# Editing a minibinder against a Bacteroidota cyclic nucleotide-binding protein

How do you cover an oily patch of protein without stranding the polar groups around it? This site mixes hydrocarbon side chains with charges and backbone groups that need water or a hydrogen-bonding partner. It belongs to a cyclic nucleotide-binding domain-containing protein from Bacteroidota, possibly represented here by a single domain.

Target sequence: MSAFDVFSSLSLFRQVTHEDLLSLIPRITLDFCTYAPGERIMDEESEPLGLVYLLEGRVLGRHGDSRLYFGPGDLLTFAGLYGRDKRAYIGLEAIEKTRVLVVDAKSLLFLMQQHSAIMATYLGWLSDAADPVRCLHTLSERQHHVDDRP

The starting binder has 93 residues and meets the site with two helices and their connecting loop.

Starting sequence: MRRRPRFRFRLDLEKYDEDSREIIKFVESQIGMIEFFAEYNSAEELRELIEKLKENFREILKEEDLDPEVKEYIKRFIEFIDEVLKEKEEEEE

The two are predicted to dock like this:
């Protein structure tokens, strides 16, 4: 499996070809971070690191008494990057040796400007998150993993 | 193999103007990206990426107002990615 295959498996890049990835990746800031078991990735209600994907390992998400579990390929955070408050509500902790990809807000904006499919995907996630009917249904369905979220 | 060259040069961002800081941060992020691609890619795929990176940095090096220390930082980074590719190619021989 090549690194291009890893990127193509991520939901943000699903409609981006290998050729486009080759041209885009060298022009943005990508942070690959590794965490030991038990290490804190992001504090609850802190400023978001960026758009964050879990590449390897397992992550526990917390907000108050609520717990969410994430695995490889999962999108850990995407919202709050461009909002007035710039606040991520979920805290993140590595359960085992974990590797994440962080795309900062500036790089994500660049990607959206360069590739319409990336913009359409991100706008879709924000649109779904802003829908009050979907928010109500998501609360009733949160007994599962986060696979039904972006 | 898991052995690879390490990029040891670091610049103190506080010493540089906004344009320079942006370039320095970009170089810093590319270290992790190269390590990731070297781990997952064949030498040929890594070469493709490295050639694109070098093209980008050569254009940055042509900027007339580029801080000499930042220019040297970029040159050392280019040497580093060439060394990473060389080690990857030797692993596959």

Structures and binding effects alike come from a computer model, not from measurement. Each trial edits the binder and is compared with the baseline, the best design so far.

## Trial 1: phenylalanine 37 to tyrosine

Q: Binder Phe37, in the first helix, rests against target Ala3, Phe4, Phe7 and Ile25. What does adding a hydroxyl do?

A: The edit is predicted to weaken binding greatly and is dropped. No reliable pose emerges. Burying a polar group may be costly in this setting, but no contacts are available to confirm it.

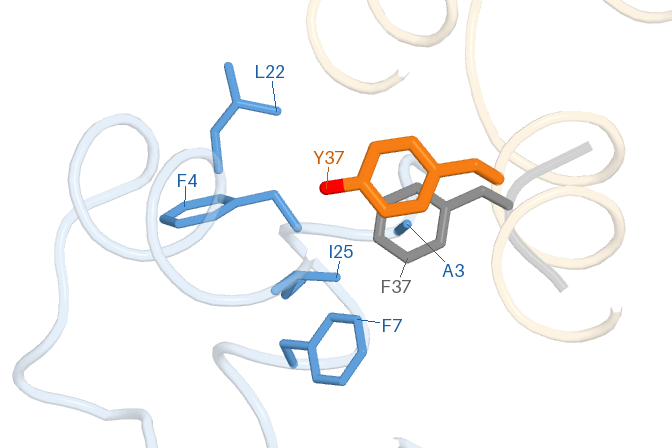
Phenylalanine 37 to tyrosine near target Phe4, Phe7 and Ile25, with the old side chain gray, the new orange and the target blue. The close-ups each come from a single predicted structure, whose polar contacts are dashed; the text goes by what most predictions agree on, which may be fewer bonds.

## Trial 2: leucine 49 to isoleucine

Q: In the second helix, binder Leu49 touches target Leu22 and Pro26. Does moving its branch point matter?

A: Yes, it is predicted to strengthen binding, and Ile49 joins the baseline. It keeps both contacts and adds target Ile25, suggesting a closer hydrophobic fit.

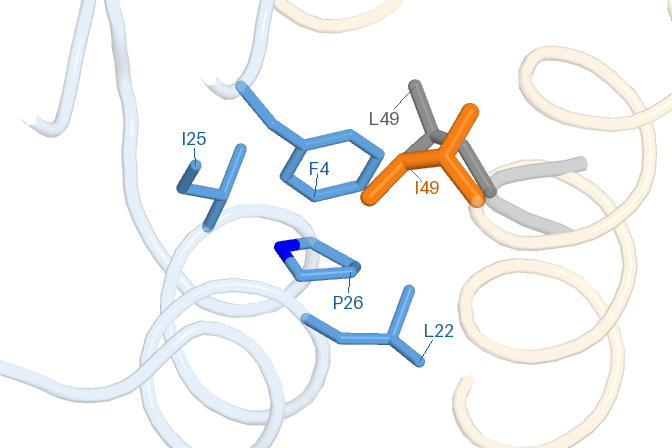
Leucine 49 to isoleucine beside target Leu22, Ile25 and Pro26.

## Trial 3: phenylalanine 37 to tryptophan, glutamate 39 to arginine

Q: Binder Phe37 covers the patch around target Phe7, while nearby Glu39 forms a salt bridge with target Arg99. How do a larger ring and a reversed charge fare?

A: Predicted binding weakens sharply, so the baseline stands. The model finds no dependable arrangement. Crowding or repulsion between arginines could be responsible.

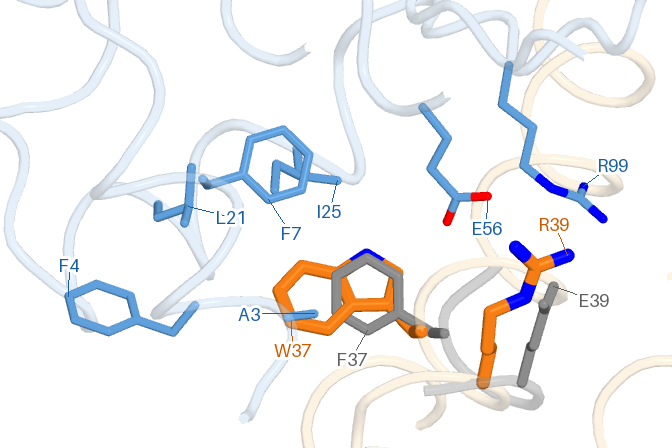
Phenylalanine 37 to tryptophan and glutamate 39 to arginine, with target Phe4, Phe7 and Arg99.

## Trial 4: glutamine 30 to threonine, asparagine 56 to serine

Q: Binder Gln30 hydrogen-bonds to the backbone of target Ile28, and binder Asn56 leans on target Arg27. What happens when both get shorter?

A: The pair is predicted to weaken binding severely and is discarded. The pose becomes uncertain. Shorter side chains may not reach their partners, though neither edit can be singled out.

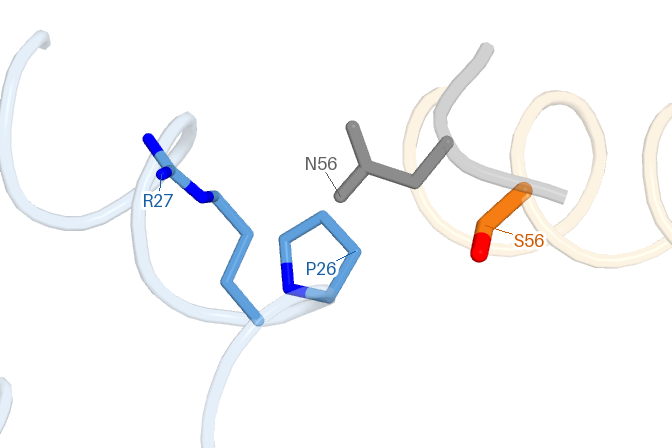
Asparagine 56 to serine near target Pro26 and Arg27.

## Trial 5: phenylalanine 26 to histidine, methionine 33 to valine

Q: Along the first helix, binder Phe26 touches target Arg27 and Ile28, and Met33 touches target Ile25 and Phe32. How does the site take a polar ring and a compact branch?

A: Together they are predicted to strengthen binding, and both stay. His26 retains the ring contacts and hydrogen-bonds to target Pro26's backbone, while Val33 meets target Ile25 and Leu30. Binder Ser29 and Gln30 gain bonds to the backbone of target Leu30 and Ile25, respectively. The helix may sit more snugly, through either edit or both.

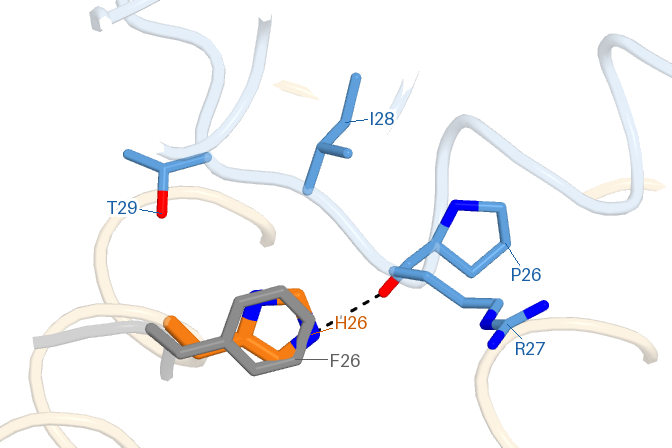
Phenylalanine 26 to histidine beside target Pro26, Arg27 and Ile28.

## Trial 6: glutamate 22 to tyrosine, asparagine 41 to isoleucine

Q: Binder Glu22, in the first helix, pairs with target Lys106, and Asn41, in the loop, hydrogen-bonds to target Ala3's backbone. Can more hydrophobic residues serve?

A: Binding is predicted to be far weaker, and neither is kept. There is no trustworthy pose to inspect. Tyrosine lacks the charge and isoleucine the amide, but the cause remains unclear.

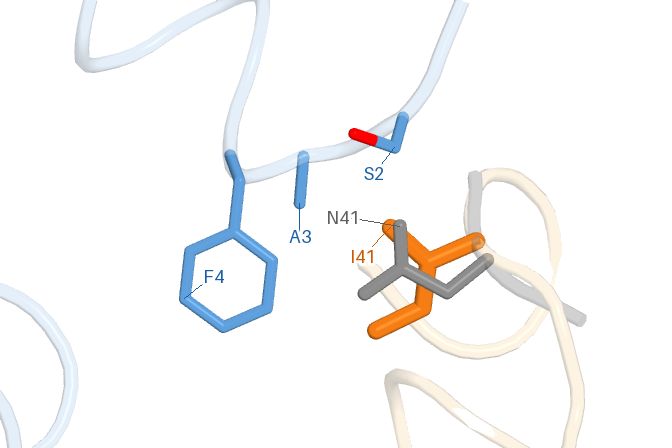
Asparagine 41 to isoleucine, overlaid on the earlier pose, near target Ser2, Ala3 and Phe4.

## Trial 7: glutamate 22 to aspartate

Q: Does binder Glu22's salt bridge to target Lys106 depend on side-chain length?

A: Predicted binding is essentially unchanged, so Glu22 remains. Aspartate makes the same bridge, perhaps because the flexible lysine can adjust.

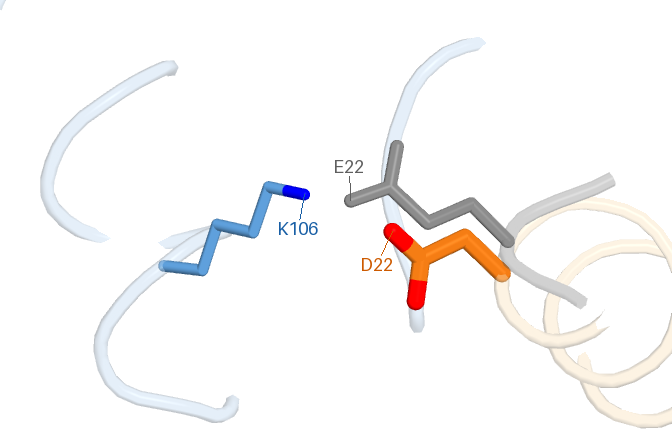
Glutamate 22 to aspartate opposite target Lys106.

## Trial 8: glutamate 48 to leucine

Q: In the second helix, binder Glu48 hydrogen-bonds to target His18 and touches target Leu22. What if it turns nonpolar?

A: The model predicts little difference, and the baseline holds. Leu48 keeps only the Leu22 contact. Binder Glu45 picks up target Ser2 and Phe4, possibly offsetting the lost bond and some lost packing along the first helix.

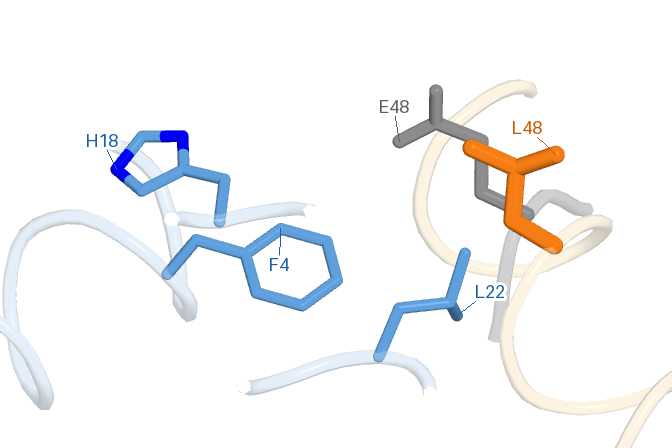
Glutamate 48 to leucine beside target His18 and Leu22.

## Trial 9: glutamate 22 to glutamine, isoleucine 49 to tyrosine

Q: Binder Glu22 pairs with target Lys106, and Ile49 lies on target Leu22, Ile25 and Pro26. What comes of removing the charge and adding a ring?

A: Binding is predicted to stay about level, and neither edit is adopted. Gln22 only grazes the lysine. Tyr49 keeps all three partners, while binder Val33 and Phe37 lose target Ile25. The salt bridge looks dispensable, unless the tyrosine compensates.

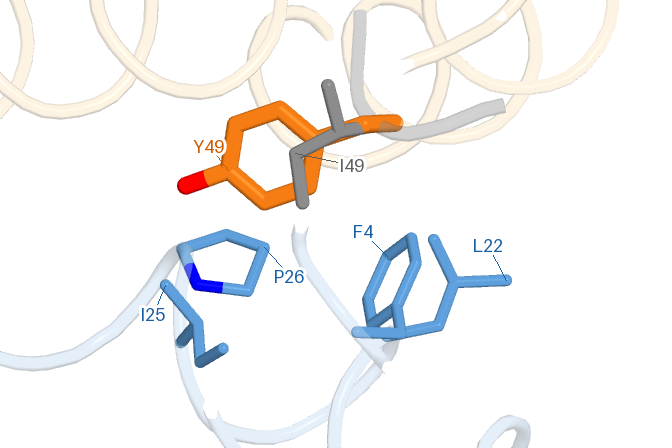
Isoleucine 49 to tyrosine against target Leu22, Ile25 and Pro26.

## Trial 10: asparagine 56 to histidine

Q: Binder Asn56, in the second helix, now just brushes target Pro26 and Arg27. How does a ring do here?

A: Histidine is predicted to strengthen binding and enters the baseline. It packs against both residues and hydrogen-bonds to the proline's backbone. The ring probably helps by offering a broad face and a donor together.

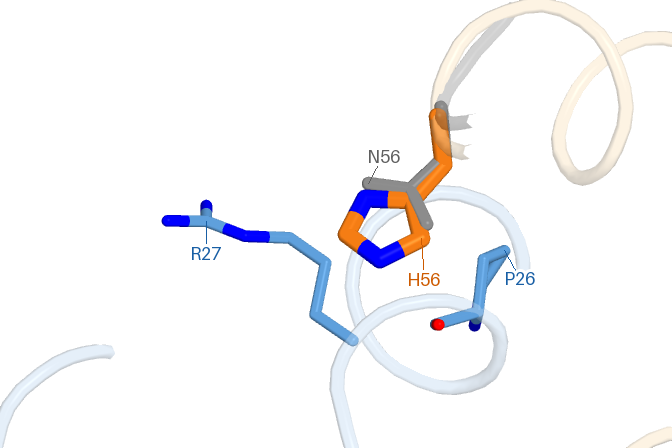
Asparagine 56 to histidine beside target Pro26 and Arg27.

## Trial 11: serine 29 to asparagine, asparagine 41 to threonine

Q: Binder Ser29 touches target Thr29 and bonds to target Leu30's backbone. Binder Asn41 touches target Ser2 and bonds to target Ala3's backbone. Do other polar residues suit these spots?

A: This pair is predicted to weaken binding and is set aside. Asn29 adds a hydrogen bond to target Asp31, but Thr41 loses its bond, and binder His26, Phe36 and Tyr40 shed contacts. Those losses apparently outweigh the gains, which include Glu45 on the binder reaching target Ser2 and Phe4.

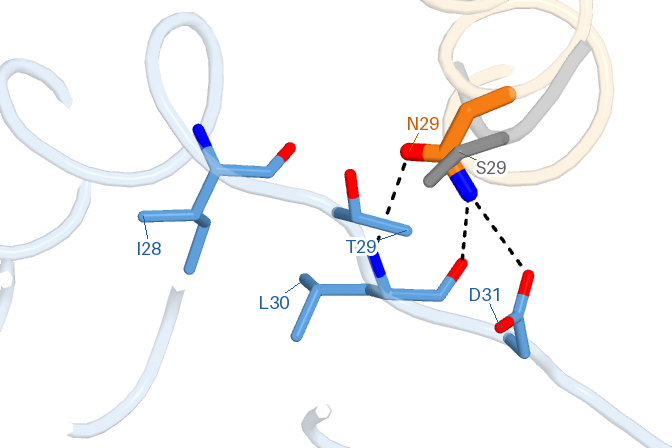
Serine 29 to asparagine near target Thr29, Leu30 and Asp31.

## Trial 12: glutamate 39 to methionine, asparagine 41 to leucine

Q: Binder Glu39 bridges to target Arg99 but sits near the like-charged target Glu56, while Asn41 bonds to target Ala3's backbone. What if both become hydrophobic?

A: A large loss of binding is predicted, so both revert. Met39 finds no stable partner, and Leu41 touches target Ser2, Ala3 and Phe4 without hydrogen bonding. Binder Tyr40 loses its bond to target Glu56, and Phe36 loses packing. Leucine's contacts seem unable to repay all this.

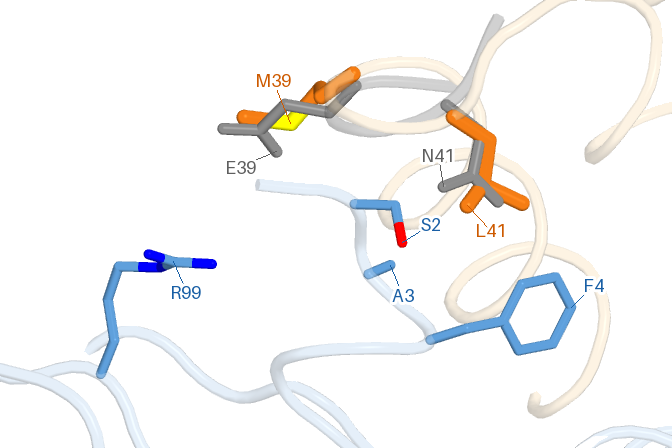
Asparagine 41 to leucine and glutamate 39 to methionine, with target Ser2, Ala3, Phe4 and Arg99.

## Trial 13: lysine 52 to alanine

Q: Binder Lys52 lies against target Leu22 from the second helix. Does its length count?

A: Trimming it has no clear predicted effect, and Lys52 stays. Alanine still touches that leucine, so the charged tip probably contributes little.

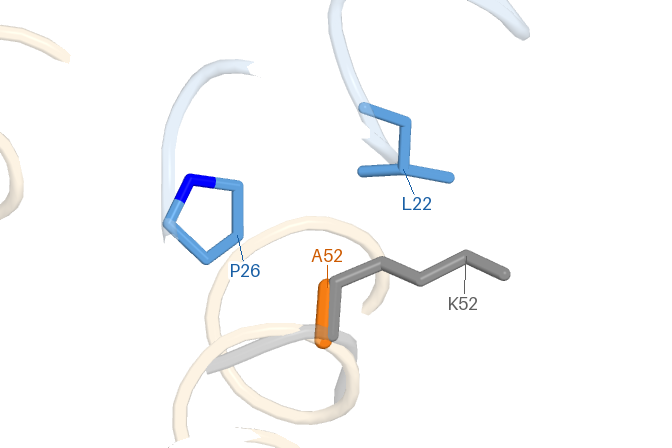
Lysine 52 to alanine near target Leu22 and Pro26.

## Trial 14: phenylalanine 37 to tyrosine

Q: Binder Phe37 still touches target Ala3, Phe4, Phe7 and Ile25. How does tyrosine fare on the current baseline?

A: This time predicted binding hardly moves, and Phe37 is retained. Tyr37 keeps Ala3 and Ile25 but loses both target phenylalanines. The contacts don't explain the contrast with trial 1, though the intervening edits may have made the binder more tolerant.

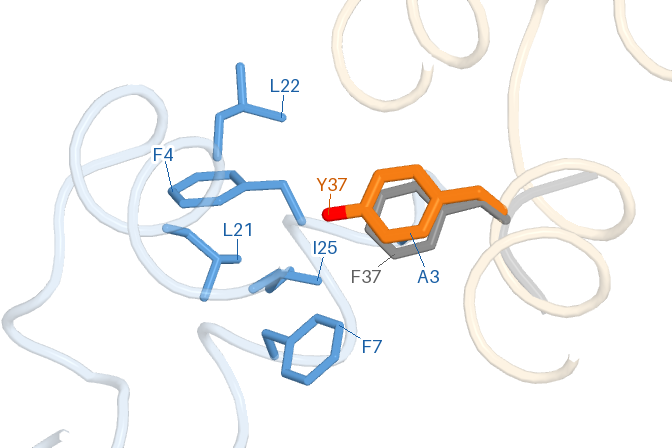
Phenylalanine 37 to tyrosine among target Ala3, Phe4, Phe7 and Ile25.

## Trial 15: asparagine 41 to glycine, leucine 53 to glutamine

Q: Binder Asn41 contacts target Ser2 and Ala3, and Leu53, in the second helix, rests on target Pro26. What follows from removing one side chain and making the other polar?

A: The combination is predicted to strengthen binding and becomes the baseline. Gly41 scarcely meets the target, and Gln53 stays on the proline. Binder Glu45 now hydrogen-bonds to target Ser2 and Ala3's backbone, although Phe36, Phe37 and Tyr40 each lose a contact. Glycine may let the loop settle differently, but its share cannot be separated from glutamine's.

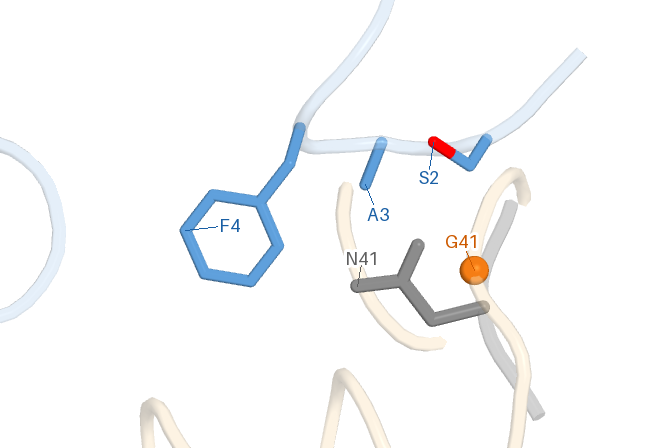
Asparagine 41 to glycine near target Ser2, Ala3 and Phe4.

## Trial 16: phenylalanine 37 to leucine

Q: Binder Phe37 now covers target Ala3, Phe4 and Phe7. Can a smaller hydrophobe do the job?

A: Leucine is predicted to weaken binding and is not kept. It reaches only Ala3. Binder Glu39 and Tyr40 also lose their links to target Arg99 and Glu56, suggesting that the ring helps position its neighbors.

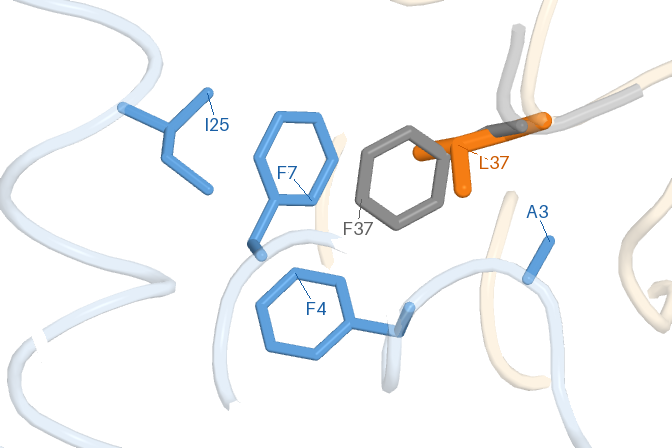
Phenylalanine 37 to leucine beside target Ala3, Phe4 and Phe7.

## The final design

The best design comes from trial 15 and carries His26, Val33, Gly41, Ile49, Gln53 and His56. Its interface is confidently modelled, and it is predicted to bind far more strongly than the start.

Final sequence: MRRRPRFRFRLDLEKYDEDSREIIKHVESQIGVIEFFAEYGSAEELREIIEKQKEHFREILKEEDLDPEVKEYIKRFIEFIDEVLKEKEEEEE

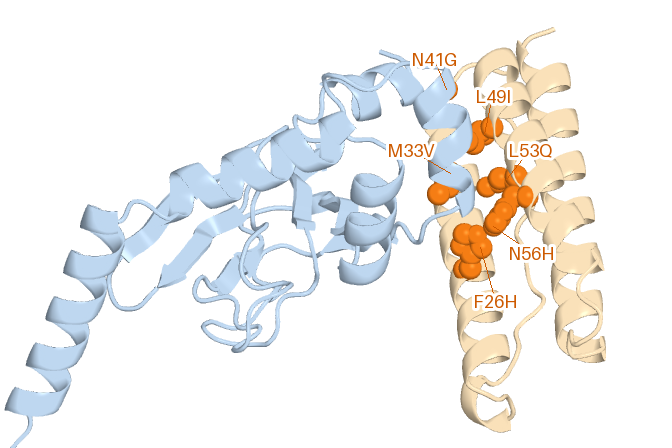
The final complex, with the target pale blue, the binder pale orange and the changed side chains as orange spheres.

## What this target wants

The predictions favor aromatic cover for target Ala3, Phe4, Val6 and Phe7, supplied by binder Phe37 and the unedited Phe36. Compact hydrophobes at binder positions 33 and 49 suit the surface around target Ile25.

The target backbone from Ile25 to Leu30 invites hydrogen-bond donors, here binder His26, Ser29 and Gln30, with His56 lying against target Pro26 and Arg27. At the other end, binder Glu39 pairs with target Arg99, Tyr40 with target Glu56, and Glu45 with target Ser2 and the adjoining backbone. Binder positions 22, 48 and 52 look more forgiving.

The predictions argue against leucine at binder position 37, and tyrosine there offers no gain. Also best avoided, though tested only within paired edits, are tryptophan at 37, losing the acid at 39, shortening 30 and 56 together, and branched side chains at 41.